Changing a nanobody step by step against a YciI family protein

The target is a YciI family protein from Parvularcula marina: MKYMLLIAEDEAANPMPSGGPAFEAYMAPWAAYTQKLQEAGAMSSGAPLELSHTAKSVRVRDGGRTVQDGPYTDSKEQLGGFYIIEAGSMEEALNWAAECPGAKTGVVEVRPIPGWAE

The starting binder is a nanobody (VHH) of 121 residues: QVQLVESGGGLVQPGGSLRLSCAASGINLVIFNMGWYRQAPGKQRELVARSPYGDSPEYADSVKGRFTISRDNDKSTVYLQMNSLKPEDTAVYYCNILAFDLDRRRFKNSWGQGTQVTVSS

Structure prediction before any mutation:
């Protein structure tokens, strides 16, 4: 069964460095985690997202379209990336989420993906 | 795109040595993990040696003491020095690199085409 790992962090408290050794140190735990998922055959997909201020939200009501700038949620921790993983149970998916670097600096939401949606 | 160029394979007698190299190229890449895997006929691909970013090398038990992995980060190149080669080392050796693509802002796991190592008398 597939699970989505939704990774949210406080963007002001843990900004990604622009480059150089600081960027390499920042990204190294993510590289190790990604490789571990791939080696276990557990990684299906994943991507980082741009910062939350770049988001736009769209609603359609009574035939009218409304676009709101910024993230849908107004929270301190904002969605910054995701993984889609293959795991045999929620417990296994939670174990993967706990190993994620984002679980230490933010939160990782684990959501099952129904089999008909694959 | 990550391009990998492997070299250094060939035919060698038991007890001999070979040095494999793998050069990674691409625009706007940061290379993190580099390593070597091998696959003998009828067997699954197995880890030989890995050079994790900023950490000590890891080796398969079957090659410890005989093989040495090293990397040159300035040239984006990983090497495998293979000494005291045995017939059991005969396989296709694959370079593997985990890099971050700065343009797409994602990790990319890339494999070389493989280089044949044959150890026979």

The site is mostly helical. Along the target's helices, Phe23, Met27, Trp30, Ala28 and Ala31 offer nonpolar surface, interspersed with the polar Thr34, Gln35 and Gln38 and the acidic Glu24 and Glu39. Pro48 on a strand and Met16 and Glu50 in loops complete the site.

All structures and effects described here are computed, with predicted complexes judged at their interface, and none is measured. Residues are numbered sequentially along each chain, without an antibody numbering scheme. Each step changes the parent sequence, meaning the best design so far, and is compared with it. The first parent is the starting nanobody, which the model cannot place on the target with confidence.

Step 1. F32N replaces an aromatic ring in the binder's CDR1 with a small polar amide. Because the parent's placement is uncertain, Phe32 has no contacts we can trust. Our model estimates that F32N diminishes binding. The variant has no reliable placement either, so contacts cannot explain the result, although giving up nonpolar surface is a plausible cost. The parent sequence stays.

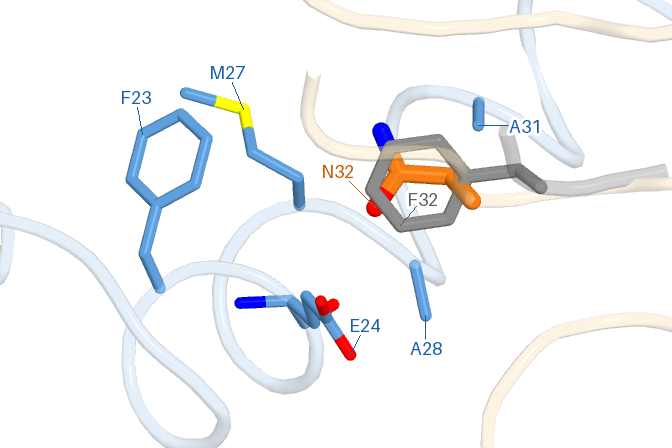
F32N beside target Phe23, Glu24, Met27, Ala28 and Ala31, with the old side chain in gray, the new one in orange and the target's residues in blue. Only one of the repeated predictions is pictured each time, with dashes for its possible hydrogen bonds; the text counts only contacts that most of the models share.

Step 2. Y53F removes the hydroxyl from Tyr53 in CDR2, another residue whose partners cannot yet be assigned. Predicted affinity for the target after Y53F is reduced. The complex remains uncertain. The hydroxyl may supply a useful polar interaction, but these structures cannot show one, and Tyr53 is kept.

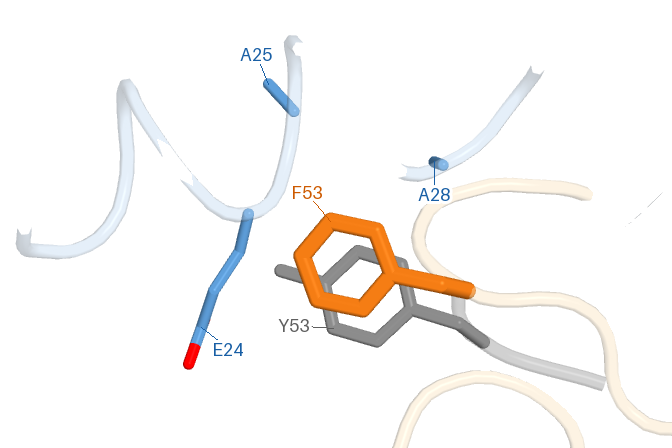
Y53F with target Glu24, Ala25 and Ala28.

Step 3. N109Y puts a large aromatic side chain in CDR3, in place of an asparagine with no dependable contacts. Once N109Y is introduced, the nanobody is predicted to become a tighter binder. It now takes a well-defined position on the target, with Tyr109 resting against target Gln38. A ring offers a broad face to a glutamine side chain, and this added packing may help settle the complex. The variant becomes the parent sequence.

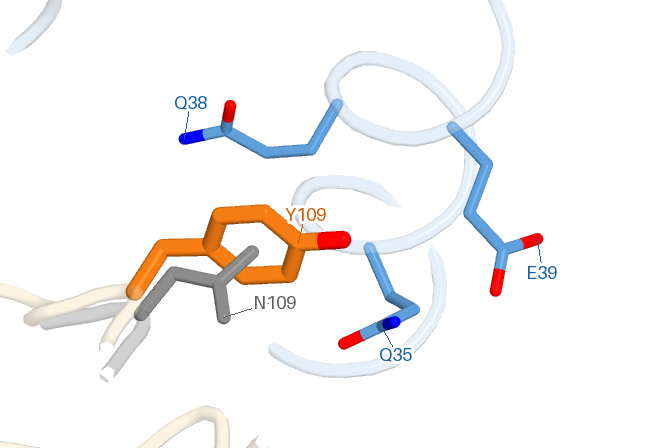
N109Y with target Gln35, Gln38 and Glu39.

Step 4. N33L and F107Y are made together. In CDR1, Asn33 only grazes target Ala31, Ala32 and Gln35, while in CDR3, Phe107 lies against target Met27, Trp30, Ala31 and Thr34. Carrying both changes, the modelled complex appears far less stable than the parent's. The nanobody can no longer be placed with confidence. A new hydroxyl at 107 may fit poorly in a largely nonpolar patch, or leucine at 33 may crowd the helix, but this step cannot separate the two. Neither change is kept.

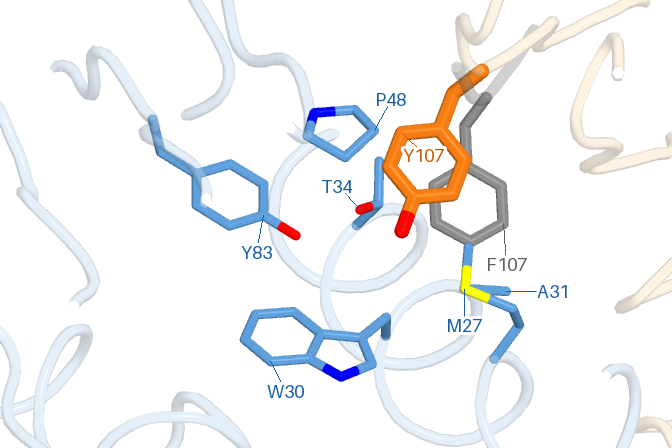
F107Y, one of the two changes, with target Met27, Trp30, Ala31, Thr34, Pro48 and Tyr83.

Step 5. F107I changes only the binder's Phe107, exchanging the ring that covers target Met27, Trp30, Ala31 and Thr34 for a branched aliphatic group. In the presence of F107I, predicted binding appears greatly diminished. No trustworthy arrangement of the complex remains. Isoleucine is also hydrophobic, so the likely lesson concerns shape: a shorter side chain that branches near the backbone may not span the surface that a flat ring covers. Phe107 stays.

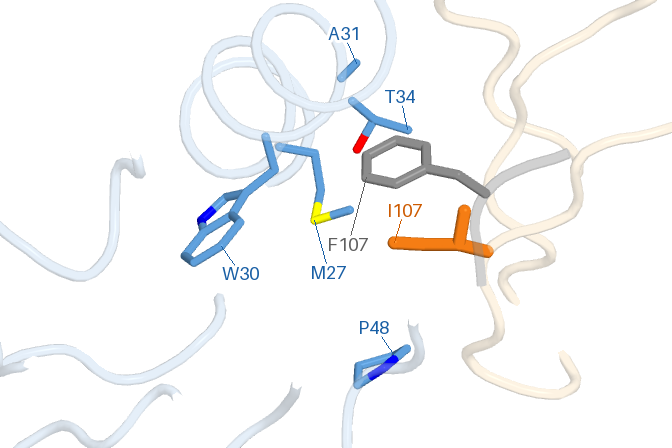
F107I with target Met27, Trp30, Ala31, Thr34 and Pro48.

Step 6. L102S shortens a CDR3 residue and makes it polar. In the parent, Leu102 leans on target Phe23. With this variant, the nanobody is expected to bind the target far more loosely, and its placement becomes uncertain. Serine offers little surface to a phenyl ring, so the change probably removes a hydrophobic contact that holds this part of the loop down. The parent sequence is retained.

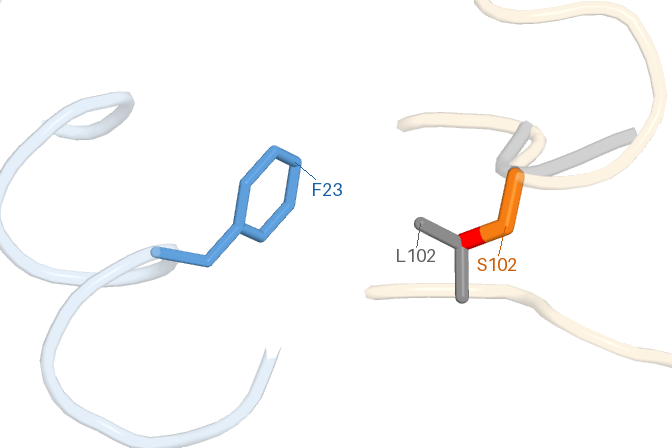
L102S with target Phe23.

Step 7. R105Y exchanges a positive charge in CDR3 for an aromatic ring. The parent's Arg105 forms a salt bridge with target Glu50. Our model estimates that R105Y boosts binding. Tyr105 gives up the salt bridge and packs against target Pro48, and elsewhere the binder's Asn33 settles against target Gln35. Aromatic rings pair well with proline, whereas a salt bridge near solvent often earns little because water already satisfies both charges. That trade may explain the gain. R105Y joins N109Y in the parent sequence.

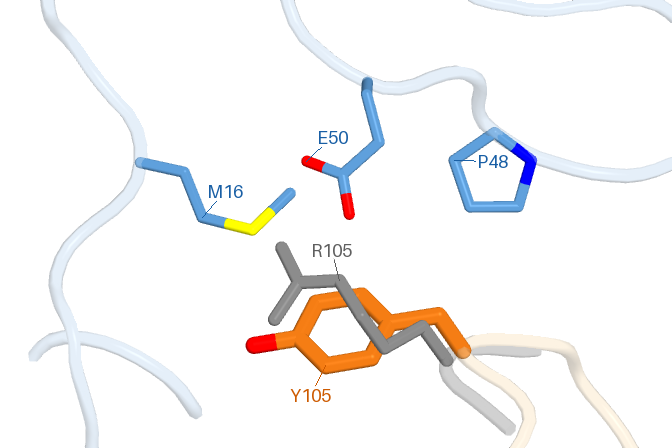
R105Y with target Met16, Pro48 and Glu50.

Step 8. Y109N restores the original asparagine at 109, now with Tyr105 present. The tyrosine it replaces rests on target Gln38. Predicted affinity after Y109N is reduced. Yet Asn109 both touches Gln38 and hydrogen-bonds to it, and the binder's Asn96 gains a hydrogen bond to target Gln35. The contacts alone do not account for the loss. Perhaps the broad ring is worth more than hydrogen bonds that must compete with water. Tyr109 is kept.

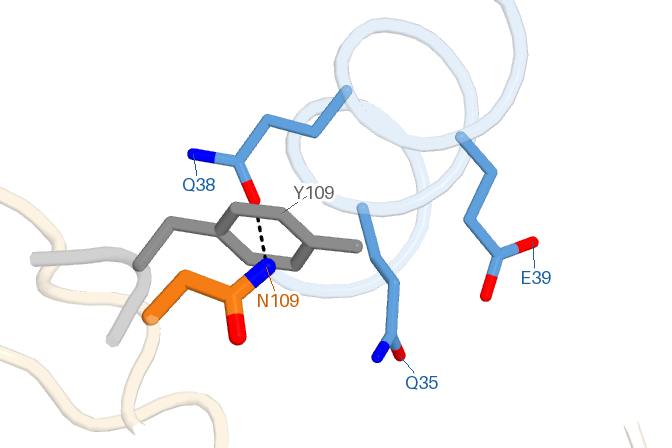
Y109N with target Gln35, Gln38 and Glu39.

Step 9. L98F enlarges a hydrophobic residue in CDR3. Leu98 fits against Ala31, Thr34 and Gln35 on the target's helical face. Once L98F is introduced, the nanobody is predicted to become a much weaker binder. The model no longer finds a convincing complex. Leucine probably fills the available space already, and a larger, rigid ring may push the two surfaces apart. Leu98 remains.

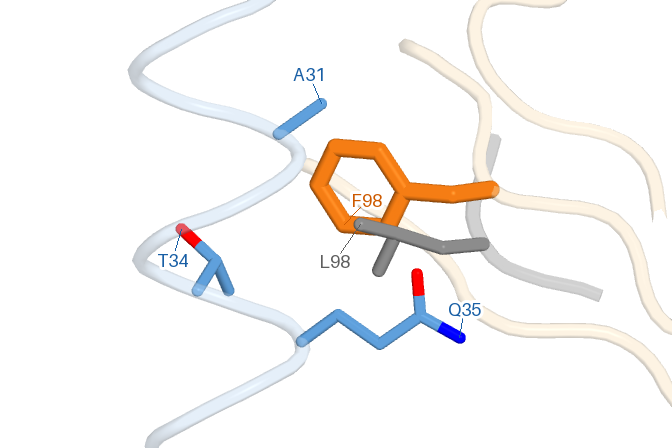
L98F with target Ala31, Thr34 and Gln35.

Step 10. V30I adds one carbon to a CDR1 side chain that touches target Glu24. Carrying V30I, the modelled complex appears about as stable as the parent's. Ile30 keeps the contact with Glu24 and also reaches target Phe23. The extra contact seems too marginal to matter, a reminder that touching another residue need not improve a design. The parent sequence keeps Val30.

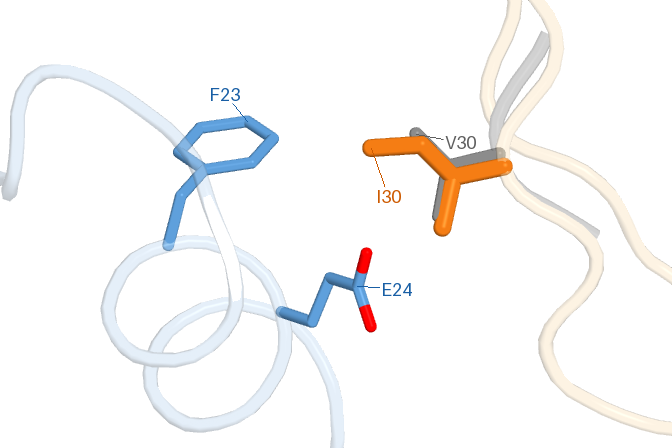
V30I with target Phe23 and Glu24.

Step 11. Y105L replaces the binder's ring on target Pro48 with a smaller aliphatic side chain. In the presence of Y105L, predicted binding appears diminished. Leu105 only brushes target Pro48 and Glu50. Since tyrosine outperforms both arginine and leucine, the benefit in step 7 probably comes from the ring's reach and flat face, beyond simply removing a charge. Tyr105 stays.

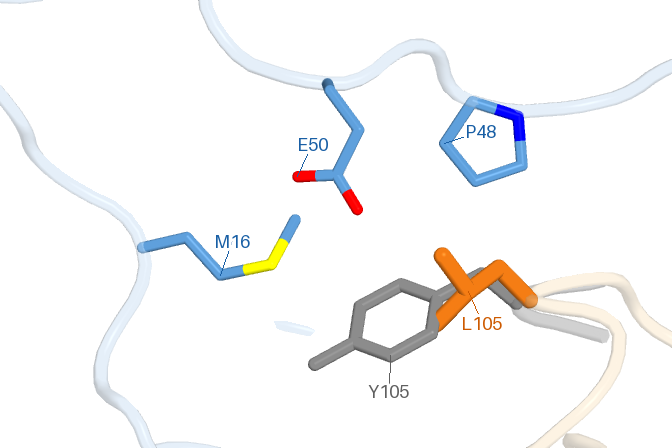
Y105L with target Met16, Pro48 and Glu50.

Step 12. Y105R and Y109S together replace the CDR3 tyrosines that lie on target Pro48 and Gln38. With this pair, the nanobody is expected to bind far more loosely, and it loses its defined position. Earlier designs with either one of these tyrosines could still be placed, while the starting sequence, with neither, could not. This suggests that the two rings share the work of steadying CDR3. Both changes are discarded.

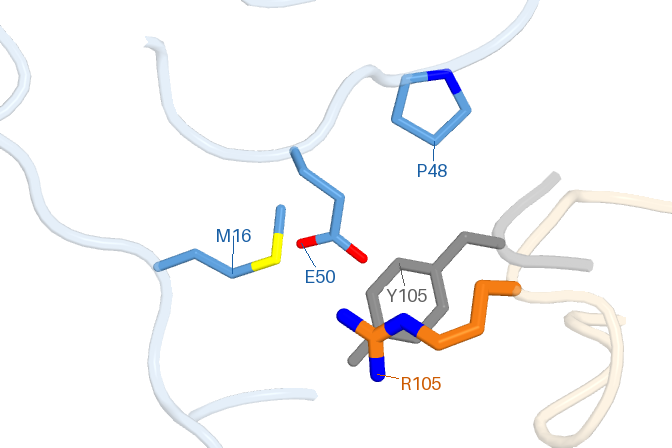
Y105R, one of the two changes, with target Met16, Pro48 and Glu50.

Step 13. Y53W enlarges the CDR2 ring. In the current parent, Tyr53 hydrogen-bonds to target Glu24 and packs against Glu24 and Ala28. Our model estimates that Y53W leaves binding essentially unchanged. Trp53 loses the hydrogen bond but spreads across target Glu24, Ala25 and Ala28. Wider packing may offset the lost bond, which would also fit step 2, where phenylalanine removes the hydroxyl and adds nothing. The parent keeps Tyr53.

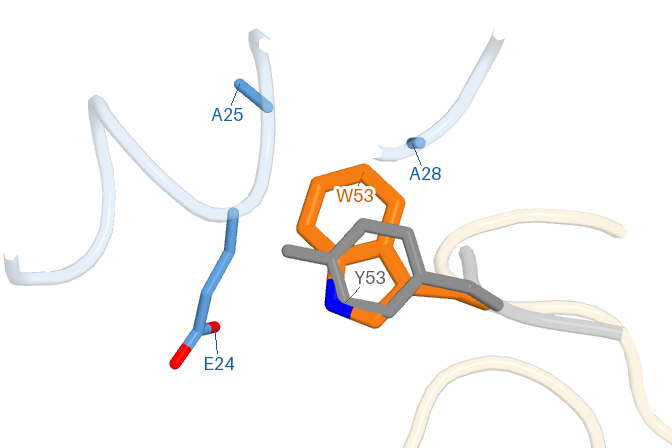
Y53W with target Glu24, Ala25 and Ala28.

Step 14. V30I and F32Y are combined in CDR1. Val30 touches target Glu24, and Phe32 lies along target Glu24, Met27, Ala28 and Ala31. Predicted affinity after the two changes is improved. Ile30 again reaches target Phe23, while Tyr32 preserves the ring's packing and adds a hydrogen bond to the backbone of target Glu24. V30I alone makes no clear difference to the same parent, so F32Y is the likelier source of the gain, though it is not tested without Ile30. The hydroxyl probably helps because it finds a partner without displacing the ring. Both changes enter the parent sequence.

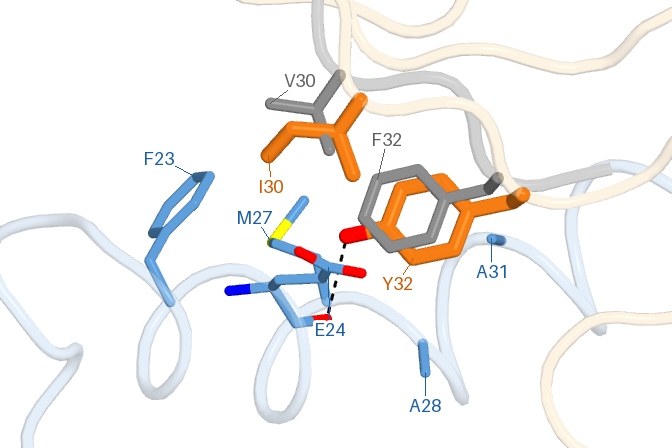
F32Y and V30I with target Phe23, Glu24, Met27, Ala28 and Ala31.

Step 15. F107H puts a smaller, polar ring where the binder's Phe107 meets target Met27, Trp30, Ala31 and Thr34. Once F107H is introduced, the nanobody is predicted to become a much weaker binder, with no reliable placement. Histidine is flat, but its nitrogens need polar partners that this patch may not provide. Read alongside F107I, the result suggests that the position needs both the shape and the nonpolar character of phenylalanine. The parent is unchanged.

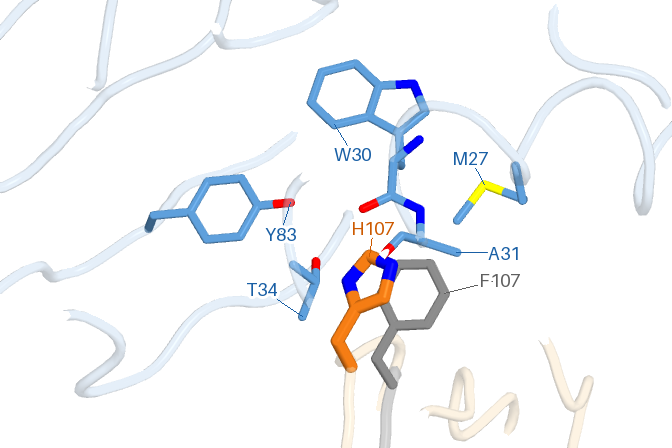
F107H, with the variant laid onto the earlier design's pose, beside target Met27, Trp30, Ala31, Thr34 and Tyr83.

Step 16. Y32L and F107Y alter CDR1 and CDR3 at once. Tyr32 hydrogen-bonds to the backbone of target Glu24 and covers Glu24, Met27, Ala28 and Ala31, while Phe107 contacts target Met27, Trp30, Ala31 and Thr34. Carrying both changes, the modelled complex appears far less stable than the parent's, and its geometry becomes uncertain. Leucine cannot supply the ring or the hydrogen bond at 32, and the hydroxyl at 107 may again be poorly accommodated. F107Y is never tried alone, so its share of the loss is unknown. Neither change is carried forward.

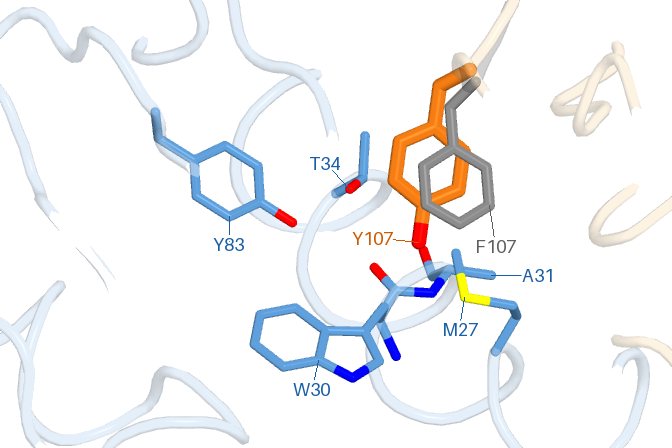
F107Y, with the variant laid onto the earlier design's pose, beside target Met27, Trp30, Ala31, Thr34 and Tyr83.

The best design overall comes from step 14 and carries V30I, F32Y, R105Y and N109Y. It is predicted to bind far better than the starting nanobody, through a confidently modelled interface.

Its sequence is: QVQLVESGGGLVQPGGSLRLSCAASGINLIIYNMGWYRQAPGKQRELVARSPYGDSPEYADSVKGRFTISRDNDKSTVYLQMNSLKPEDTAVYYCNILAFDLDRYRFKYSWGQGTQVTVSS

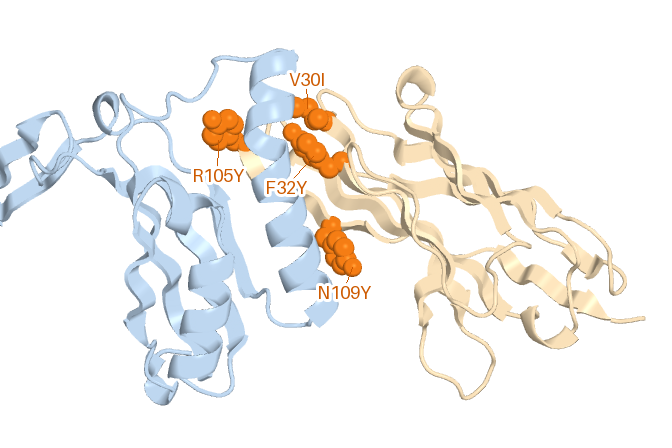
The whole final complex, with the target in pale blue, the binder in pale orange and the side chains that differ from the start as orange spheres.

Against this target, the predictions favor closely fitted nonpolar side chains in CDR3: Phe107 on target Met27, Trp30, Ala31 and Thr34, Leu98 on target Ala31, Thr34 and Gln35, and Leu102 on target Phe23. They also favor tyrosines at binder positions 105 and 109, lying against target Pro48 and Gln38, and at 32, where the ring follows the helix and the hydroxyl reaches the backbone of target Glu24. Position 53 accepts tyrosine or tryptophan, and position 30 accepts valine or isoleucine.

Other contacts support the final model without having been tested individually. The binder's Phe100 packs against target Phe23, Met27 and Pro48, and its Asn33 hydrogen-bonds to target Gln35. Target Glu39 receives a hydrogen bond from the binder's framework Tyr37 and forms a salt bridge with its CDR2 Arg50.

The predictions disfavor replacing Phe107, enlarging Leu98 to a ring, making position 102 small and polar, putting asparagine at 32, or trimming Tyr53 to phenylalanine. They also disfavor giving up the rings at 105 and 109, even in exchange for a salt bridge or a hydrogen bond.